How can a small protein grip a surface where greasy side chains sit among glycine-rich loops, hydroxyl groups and positive charges? Covering nonpolar surface is generally favorable, but a polar group that loses its water needs a new partner. This is the problem posed by a site on the probable chemoreceptor glutamine deamidase CheD, from Bacteria candidate phyla.

The target's sequence: MNNNISINTGEAATSKGSGVLETSGIGSCLVIILFDEKTNVGGMAHAMLPSRKSVANEQNMNKSAKYVDEAIDILVDDINKLGGDINNLKARIIGGAKMFKILSGDNRGIGFNNIEAAKKKLREVGIMIDSEDTGGTVGRIVKLDIKNGLIEVVKRM

The starting design, a 64-residue minibinder: QPYRFTLAQFEQLFRLVGRMGARQLRYAADEFRALAFIAPPEQRPLVRELLRESEVRLEELARQ

A model of the two together, with the target as the first chain:
């Protein structure tokens, strides 16, 4: 019996006790996982851009998981609603690759900026990064098993 | 100046899209989707064209 929740770019999901959250196609996007080991409440977001400030003329006023800083806020709020505690949360960040050599030049790239935005925001809200699998030049697929907080990262060329 | 590309870089990107397999092309499409929001305004039409070409080719590859 498989309770898989597939997370697309710009989306986030949370669960308590059970379920598998997964997302694929992780190039320059950043996957953010927050997990509370005491309650087994956690979530995953697939963010695309560092912040709303990156986008001219953004018209949607509601928080969006496509922005790294807002995705973290959404995950914290949703985990709290499920009975998780911000003081128990550990973060994992995955992705932020530079997939195409042509984009390397003098540009730091979207991947780098997503990683830096996540580190800044997580520090501001007081959540420690437990592990990271970021940067490089390869894509990734990520699964989070809410039952135990274990993640699987698969690198694909 | 961030996220700006030269004409030569755009030409190379269009060629690469034409040669990519489905797996790589999914990553490229996500990158172009992001760039369409943050590239300089005058370059966004070309970025959107890269995205559209990627999506069309992904559909073609899925039918094989």
């Amino acid at each position: 019996m498989n309770n898989n929740i597939s997370i697309n770019t710009g989306e986030a999901a949370t669960s308590k006790g059970s379920g598998v959250l997964e997302t694929s196609g992780i190039g320059s996007c950043l996957v953010i996982i927050l997990f509370d080991e005491k309650t087994n409440v956690g979530g995953m977001a697939h963010a695309m851009l560092p912040s709303r400030k990156s986008v001219a003329n953004e018209q949607n006023m509601n928080k969006s998981a496509k922005y790294v800083d807002e995705a973290i806020d959404i995950l914290v709020d949703d985990i709290n609603k499920l009975g998780g505690d911000i003081n128990n949360l550990k973060a994992r960040i995955i992705g932020g690759a530079k997939m195409f050599k042509i984009l390397s030049g003098d540009n730091r790239g979207i991947g780098f900026n997503n990683i830096e935005a996540a580190k800044k925001k997580l520090r501001e809200v007081g959540i420690m990064i437990d592990s990271e699998d970021t940067g490089g030049t390869v894509g990734r697929i990520v699964k989070l098993d809410i039952k135990n907080g274990l993640i699987e990262v698969v690198k694909r060329m | 100046q961030p996220y700006r590309f030269t004409l030569a870089q755009f030409e190379q990107l269009f060629r690469l899209v034409g040669r990519m397999g489905a797996r790589q092309l999914r990553y490229a499409a996500d990158e172009f989707r992001a760039l369409a929001f943050i590239a300089p305004p005058e370059q966004r039409p070309l970025v959107r064209e890269l995205l559209r070409e990627s999506e069309v080719r992904l559909e073609e590859l899925a039918r094989q």

All structures and binding outcomes here are computed predictions, not laboratory measurements. Each round mutates the current lead, meaning the best design so far, and is judged against it.

## Round 1: Q1W and L13V

What would you expect Q1W with L13V to do to binding, if anything?

Probably weaken it, so neither is kept. The binder's Gln1 has no steady partner, while its Leu13, in helix 1, rests against CheD's Ile102. The variant cannot be placed reliably on the target. A shorter valine may fail to reach Ile102, but the tryptophan could share the blame.

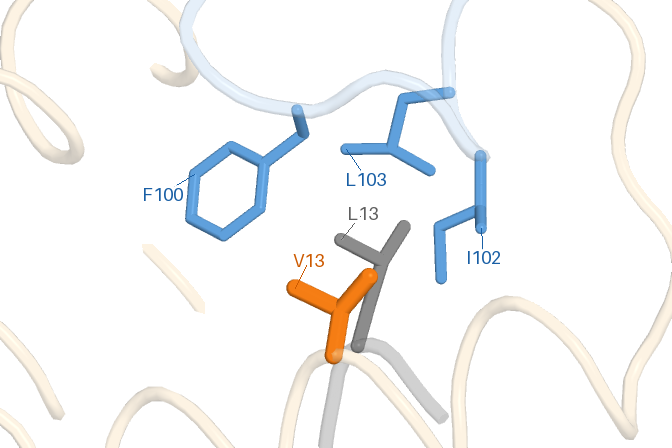
L13V beside target residues Phe100, Ile102 and Leu103, with the old side chain gray, the new one orange and the target's residues blue. Each close-up shows one of several predicted models, with close polar atoms joined by dashes; only those that persist from model to model count as bonds in the text.

## Round 2: M20I

Would you expect M20I to help the binder engage CheD?

No, predicted engagement is about the same, and Met20 stays. Either side chain in this binder loop touches the target's Phe100, which the binder's Leu16 also reaches in the variant. Both nonpolar shapes appear acceptable.

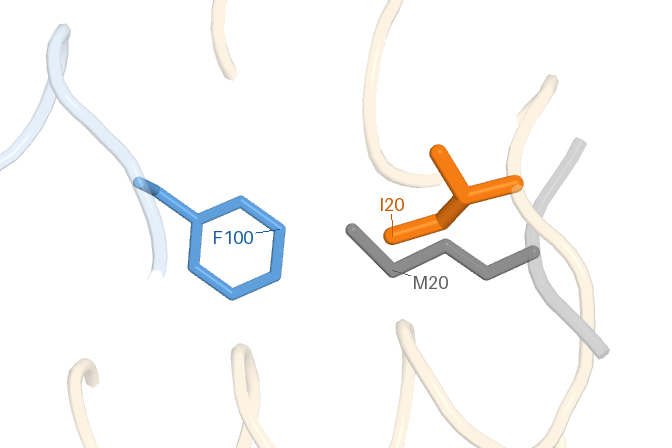
M20I beside the target's Phe100.

## Round 3: E31R and I38M

Would you agree or disagree that E31R with I38M makes a better binder?

Disagree: predicted binding is far worse, and both are dropped. In binder helix 2, Glu31 hydrogen-bonds to CheD's Ser28 and touches its Leu103, while Ile38 nestles against CheD's Leu49, Ser54 and Ile110. The variant has no dependable bound arrangement. A longer, oppositely charged residue plausibly disrupts the Ser28 contact, though methionine's share is unknown.

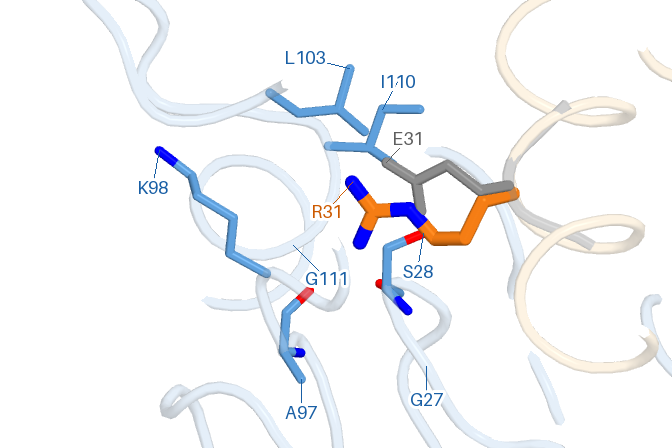
E31R, overlaid on the earlier design's pose, near target residues Gly27, Ser28, Leu103 and Ile110.

## Round 4: Y27V and D30N

Is Y27V with D30N affinity-enhancing, affinity-reducing or neutral?

It is predicted to be strongly enhancing, and becomes the current lead. In binder helix 2, Val27 keeps tyrosine's contacts with CheD's Gly25, Ile26 and Met99, and trades Gly139 for Phe100. The binder's Asp30 only grazes the target's Thr9 and Gly25, whereas Asn30 rests on Thr9 and hydrogen-bonds to the Gly25 backbone.

The binder's Glu31 also gains a hydrogen bond to CheD's Ser28 backbone, although its Tyr3 loses one to CheD's Asn113. Together, the mutations may let helix 2 settle closer.

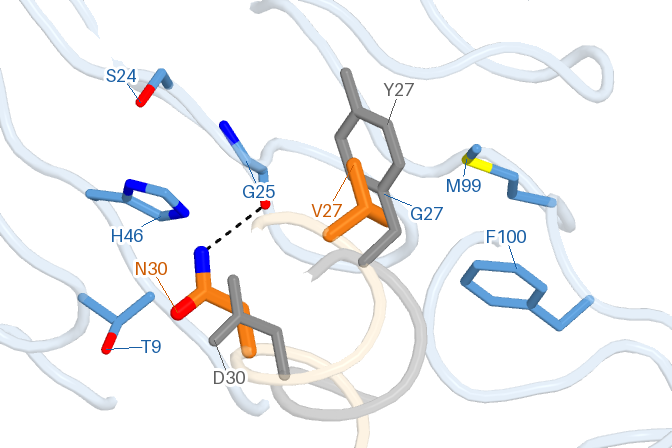
Y27V and D30N among target residues Thr9, Gly25, Met99 and Phe100.

## Round 5: A22R, V27F and V47F

Does the variant with A22R, V27F and V47F lose affinity?

Yes, the predicted loss is large, and none is kept. Binder positions 22 and 47, in helices 2 and 3, make no steady target contact before or after. Its Phe27, like the earlier tyrosine, reaches CheD's Gly139 instead of Phe100, and its Glu31 loses the bond to the target's Ser28 backbone. The ring may prop the helix away, but it is not tested alone.

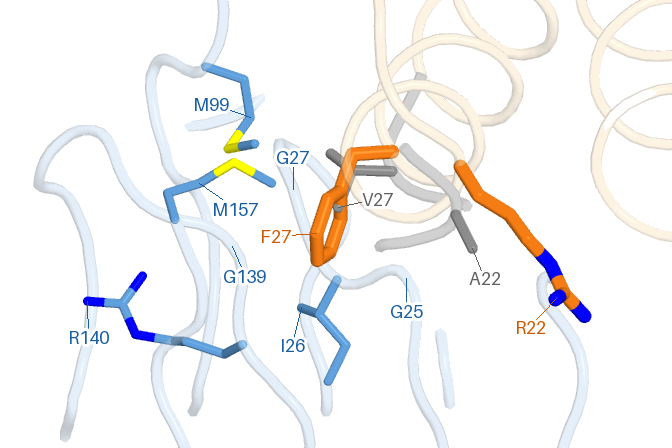
V27F and A22R with target residues Gly25, Ile26, Met99 and Gly139.

## Round 6: V27L

What, if anything, should V27L do to binding strength?

It is predicted to weaken it greatly, so Val27 stays. Leucine still touches CheD's Gly25 and Ile26, but gives up Met99 and Phe100 for Gly139. Both residues are nonpolar, which suggests that valine's compact, branched shape matters.

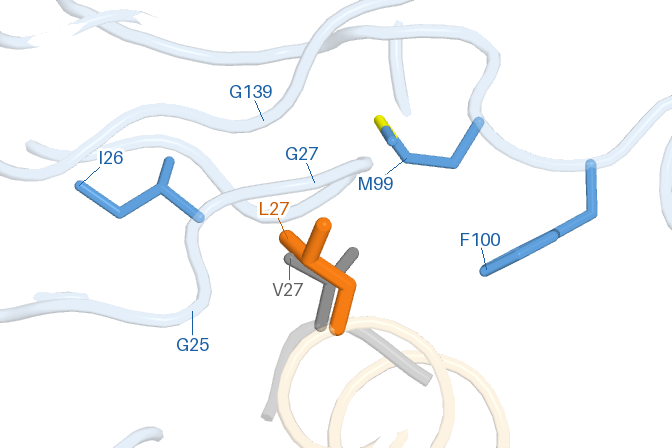
V27L among target residues Gly25, Ile26, Met99, Phe100 and Gly139.

## Round 7: F32L and R33Y

Should F32L with R33Y help the binder engage its target?

No, the pair is expected to hinder it severely and is discarded. In binder helix 2, Phe32 leans on CheD's Leu103, which Leu32 merely brushes. Tyr33 keeps arginine's contact with the target's Met48, while the binder's Glu31 loses touch with CheD's Phe100. Looser packing may explain the result, but neither mutation can be singled out.

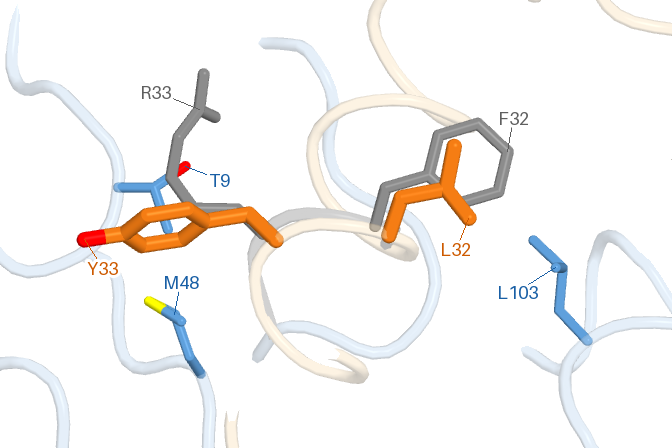
R33Y and F32L near target residues Thr9, Met48 and Leu103.

## Round 8: N30A

Suppose someone claims that N30A improves on the current lead. Do you agree?

No, it is predicted to bind far worse and is set aside. Alanine lacks the amide of the binder's Asn30, which meets CheD's Thr9 and bonds to its Gly25 backbone, and no trustworthy complex emerges. That polar contact may anchor the helix.

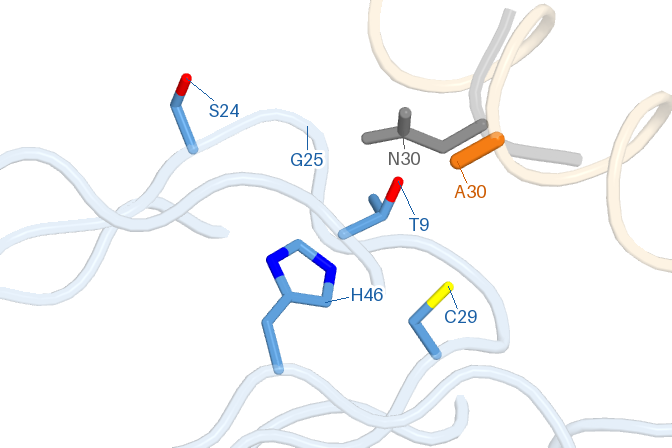
N30A near target residues Thr9, Ser24, Gly25 and His46.

## Round 9: N30D

Would you class N30D as raising affinity, lowering it or neutral?

It lowers predicted affinity sharply, so Asn30 remains. Restoring the binder's original aspartate leaves its placement uncertain. Aspartate matches asparagine in size but is charged and lacks its hydrogen-bond donor, so the target backbone at Gly25 seems to favor a neutral amide.

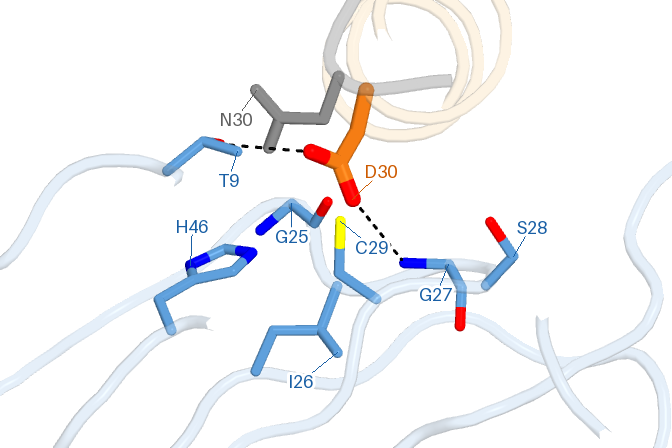
N30D near target residues Thr9, Gly25, Ser28 and His46.

## Round 10: E31D and F37V

Does E31D with F37V cost the binder affinity?

Yes, a great deal in the prediction, and both are rejected. The binder's Asp31 preserves the hydrogen bonds to CheD's Ser28 but loses glutamate's packing against Ser28, Phe100 and Leu103. Further along helix 2, Val37 keeps phenylalanine's contacts with the target's Leu49 and Val55 but misses Met48 and Lys66. Lost reach at either position could be responsible.

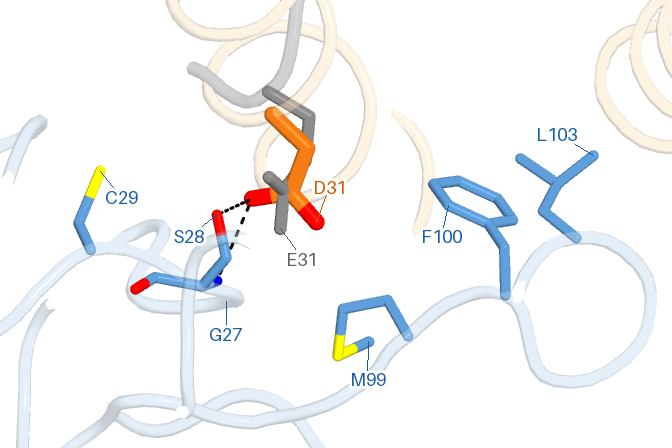
E31D beside target residues Ser28, Phe100 and Leu103.

## Round 11: L35I

How would you expect L35I to affect binding, if at all?

It probably strengthens it, and the variant becomes the current lead. Both isomers, in binder helix 2, contact CheD's Leu103. The binder's Tyr3 now also meets the target's Leu103 and Ser104, while its Phe37 loses CheD's Lys66. Moving the branch point may adjust neighboring packing, since the local contact alone does not explain the gain.

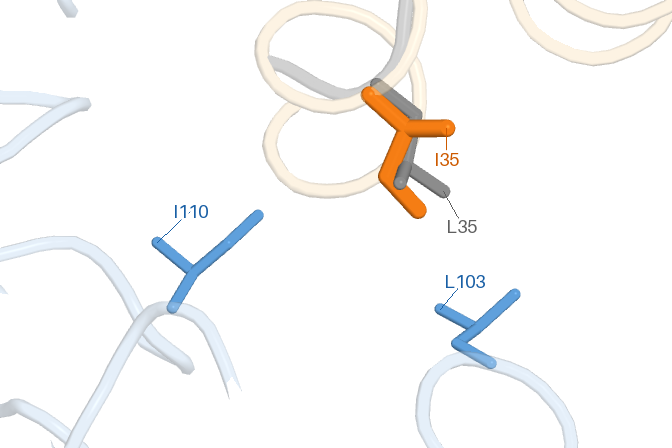
L35I beside target residues Leu103 and Ile110.

## Round 12: Y3W and A28R

Would Y3W with A28R help engagement?

No, predicted engagement is far poorer, and neither carries forward. The binder's loop residue Tyr3 lies against CheD's Leu103, Ser104 and Ile110 and bonds to the Ile110 backbone, whereas tryptophan touches only Phe100. In binder helix 2, Arg28 keeps alanine's contact with the target's Phe100 and adds a hydrogen bond to the Met99 backbone. That addition apparently cannot offset the losses, which extend to the binder's Gln12, Leu13 and Met20.

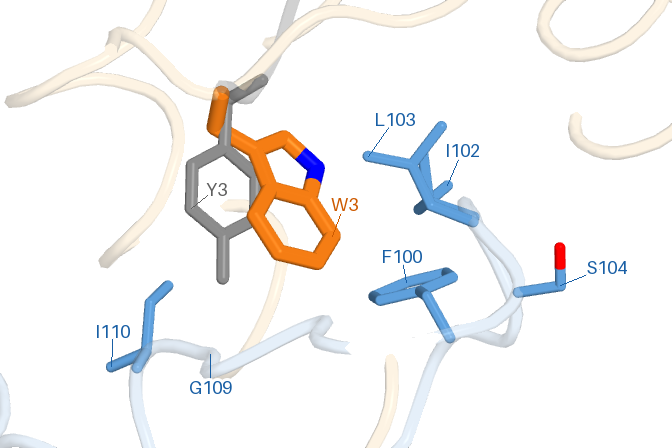
Y3W with target residues Phe100, Leu103, Ser104 and Ile110.

## Round 13: F37Y and I38L

Do you agree or disagree that F37Y with I38L binds better than the current lead?

Disagree: predicted binding is about equal, and the lead is unchanged. The binder's Tyr37 retains contact with CheD's Met48, Leu49 and Val55, and now touches and hydrogen-bonds to Lys66. Its Leu38 has the same partners as isoleucine. The new bond may add little in competition with water, or leucine may cancel a gain.

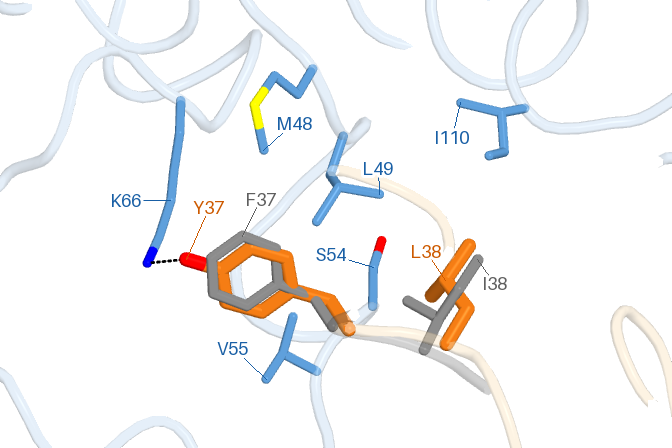
F37Y and I38L among target residues Met48, Leu49, Ser54, Val55, Lys66 and Ile110.

## Round 14: V27T

Is V27T enhancing, reducing or neutral for affinity?

It is strongly reducing in the prediction, so valine stays. Threonine keeps contact with CheD's Gly25 and Met99 but loses Ile26 and Phe100. It has nearly valine's shape, with a hydroxyl replacing a methyl, so this position seems to need nonpolar character as well as compactness.

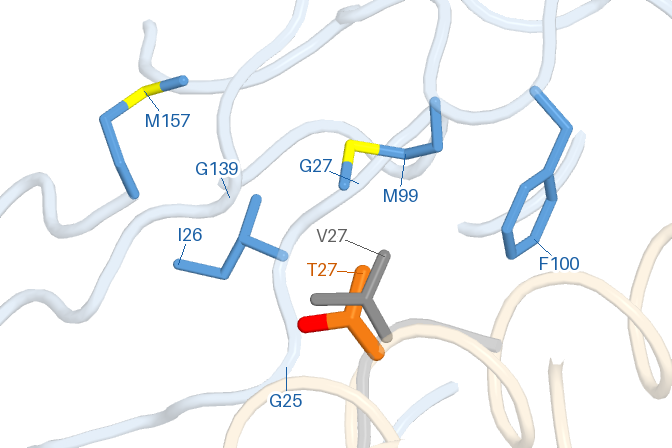
V27T among target residues Gly25, Ile26, Met99 and Phe100.

## Round 15: F5L, Q9Y and M20F

Is affinity lost when F5L, Q9Y and M20F are combined?

Yes, computed affinity falls steeply, and all are dropped. In binder helix 1, Tyr9 lies against CheD's Phe100 and Ile102, where glutamine only skims Ile102. In the binder's loops, however, position 5 shifts from the target's Leu103 to Ile102, and position 20 leaves Phe100. The binder's Gln12 and Leu13 also lose CheD's Ile102, suggesting that the new side chains displace existing packing.

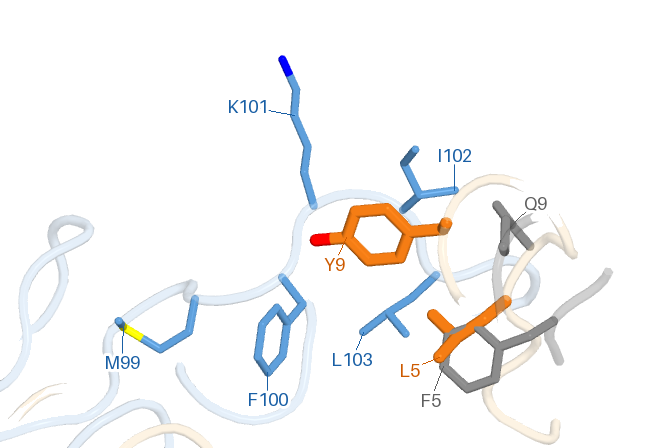
Q9Y and F5L near target residues Phe100, Ile102 and Leu103.

## Round 16: Q12L and I38F

What effect on binding would you expect from Q12L with I38F?

Probably a marked weakening, so the current lead stands. In binder helix 1, Leu12 loses glutamine's contact with CheD's Ile102. The binder's Phe38 adds the target's Pro50 to isoleucine's partners, but neighboring Phe37 loses CheD's Met48. The larger ring may crowd this end of helix 2, although either mutation could be at fault.

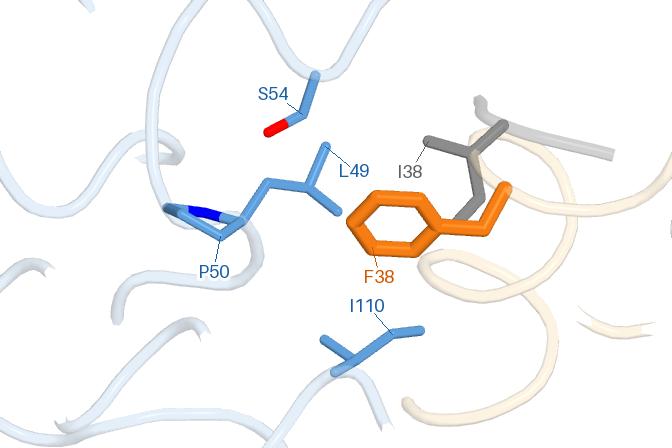
I38F beside target residues Leu49, Pro50, Ser54 and Ile110.

## Round 17: R23H

Would you expect R23H to help the binder hold CheD?

No, modelled binding is essentially unaffected, and the lead stays as it is. The binder's Arg23, in helix 2, touches the target's Met157 and its likewise positive Arg156. Histidine instead contacts CheD's Gly139 and Arg156 and hydrogen-bonds to the latter's backbone. A mostly neutral ring should ease repulsion, so the contacts leave the flat result unexplained.

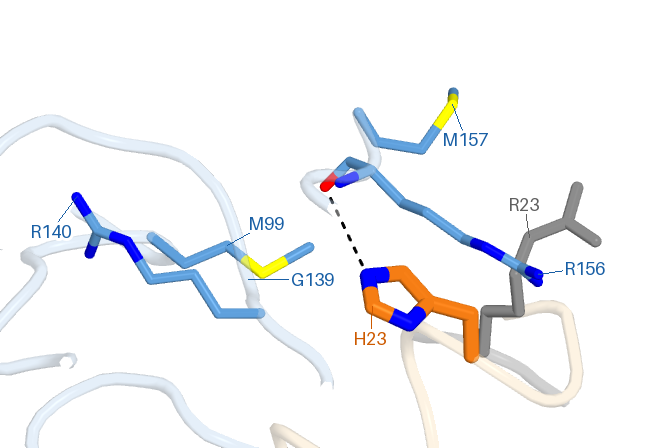
R23H near target residues Gly139, Arg156 and Met157.

## Round 18: R23H, A28M and F37Y

Would you accept the claim that R23H, A28M and F37Y together make a better binder?

Yes, predicted binding improves, and all three enter the current lead. The binder's His23 replaces a like-charge pairing with a hydrogen bond to CheD's Arg156 backbone, and its Tyr37 adds a bond to CheD's Lys66. Its Met28, like alanine, touches the target's Phe100, perhaps covering it more fully. A28M is never tested alone, so the gain could come from methionine or from the combination.

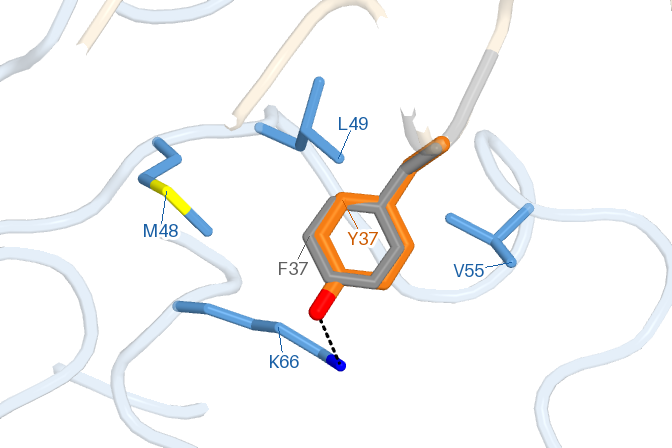
F37Y beside target residues Met48, Leu49, Val55 and Lys66.

## Round 19: Q12I, H23Q and I38Y

Does the variant with Q12I, H23Q and I38Y lose affinity?

Yes, predicted affinity drops, and none is adopted. The binder's Ile12 still touches CheD's Ile102, but its Gln23 loses histidine's backbone bond and only grazes the target's Arg156 and Met157. Its Tyr38 keeps CheD's Leu49 and Ile110 but loses Ser54. Either loss might contribute.

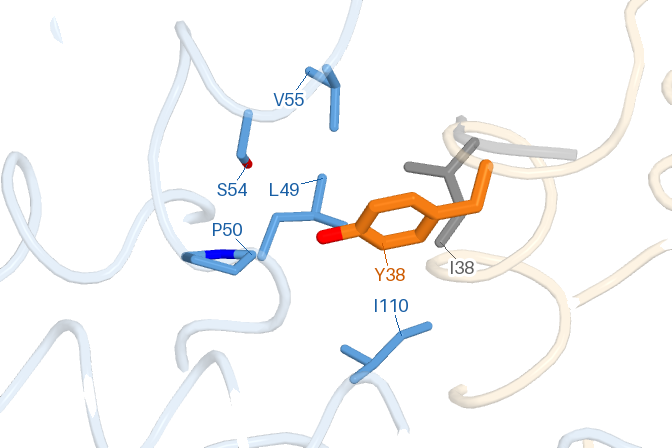
I38Y among target residues Leu49, Pro50, Ser54, Val55 and Ile110.

## The resulting design

Which design comes out best overall?

The lead from round 18 does. It carries R23H, Y27V, A28M, D30N, L35I and F37Y, has a confidently modelled interface, and is predicted to bind far better than the start.

Its sequence: QPYRFTLAQFEQLFRLVGRMGAHQLRVMANEFRAIAYIAPPEQRPLVRELLRESEVRLEELARQ

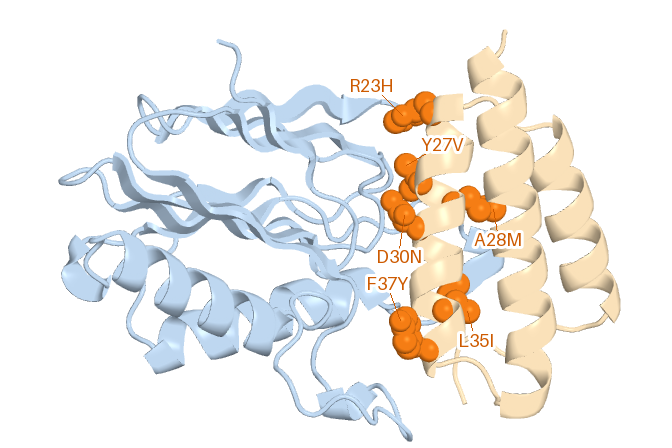
The whole final complex, with the target pale blue, the binder pale orange and side chains that differ from the start as orange spheres.

What does this target want from a binder?

The predictions favor an interface centered on helix 2. Binder position 27 suits compact, nonpolar valine against CheD's Gly25, Met99 and Phe100. Position 30 suits a neutral amide that bonds to the target's Gly25 backbone, and position 35 prefers isoleucine to leucine beside CheD's Leu103. Single mutations support each of these choices.

Combined mutations give less certain support for the binder's Glu31, which bonds to CheD's Ser28 while reaching Phe100 and Leu103, and for its Tyr3 against CheD's Ile110. They also point to an aromatic ring at binder position 37 and a branched aliphatic residue at 38. The binder's His23, Met28 and Tyr37 are favored as a set, while its Phe5, Gln12, Leu13 and Met20 cover the target's Phe100, Ile102 and Leu103.

The predictions argue against bulk or polarity at binder position 27 and against alanine or aspartate at 30. More tentatively, they discourage shortening or reversing the charge at 31, placing a ring at 38, and adding any new contact at the expense of the packing around it.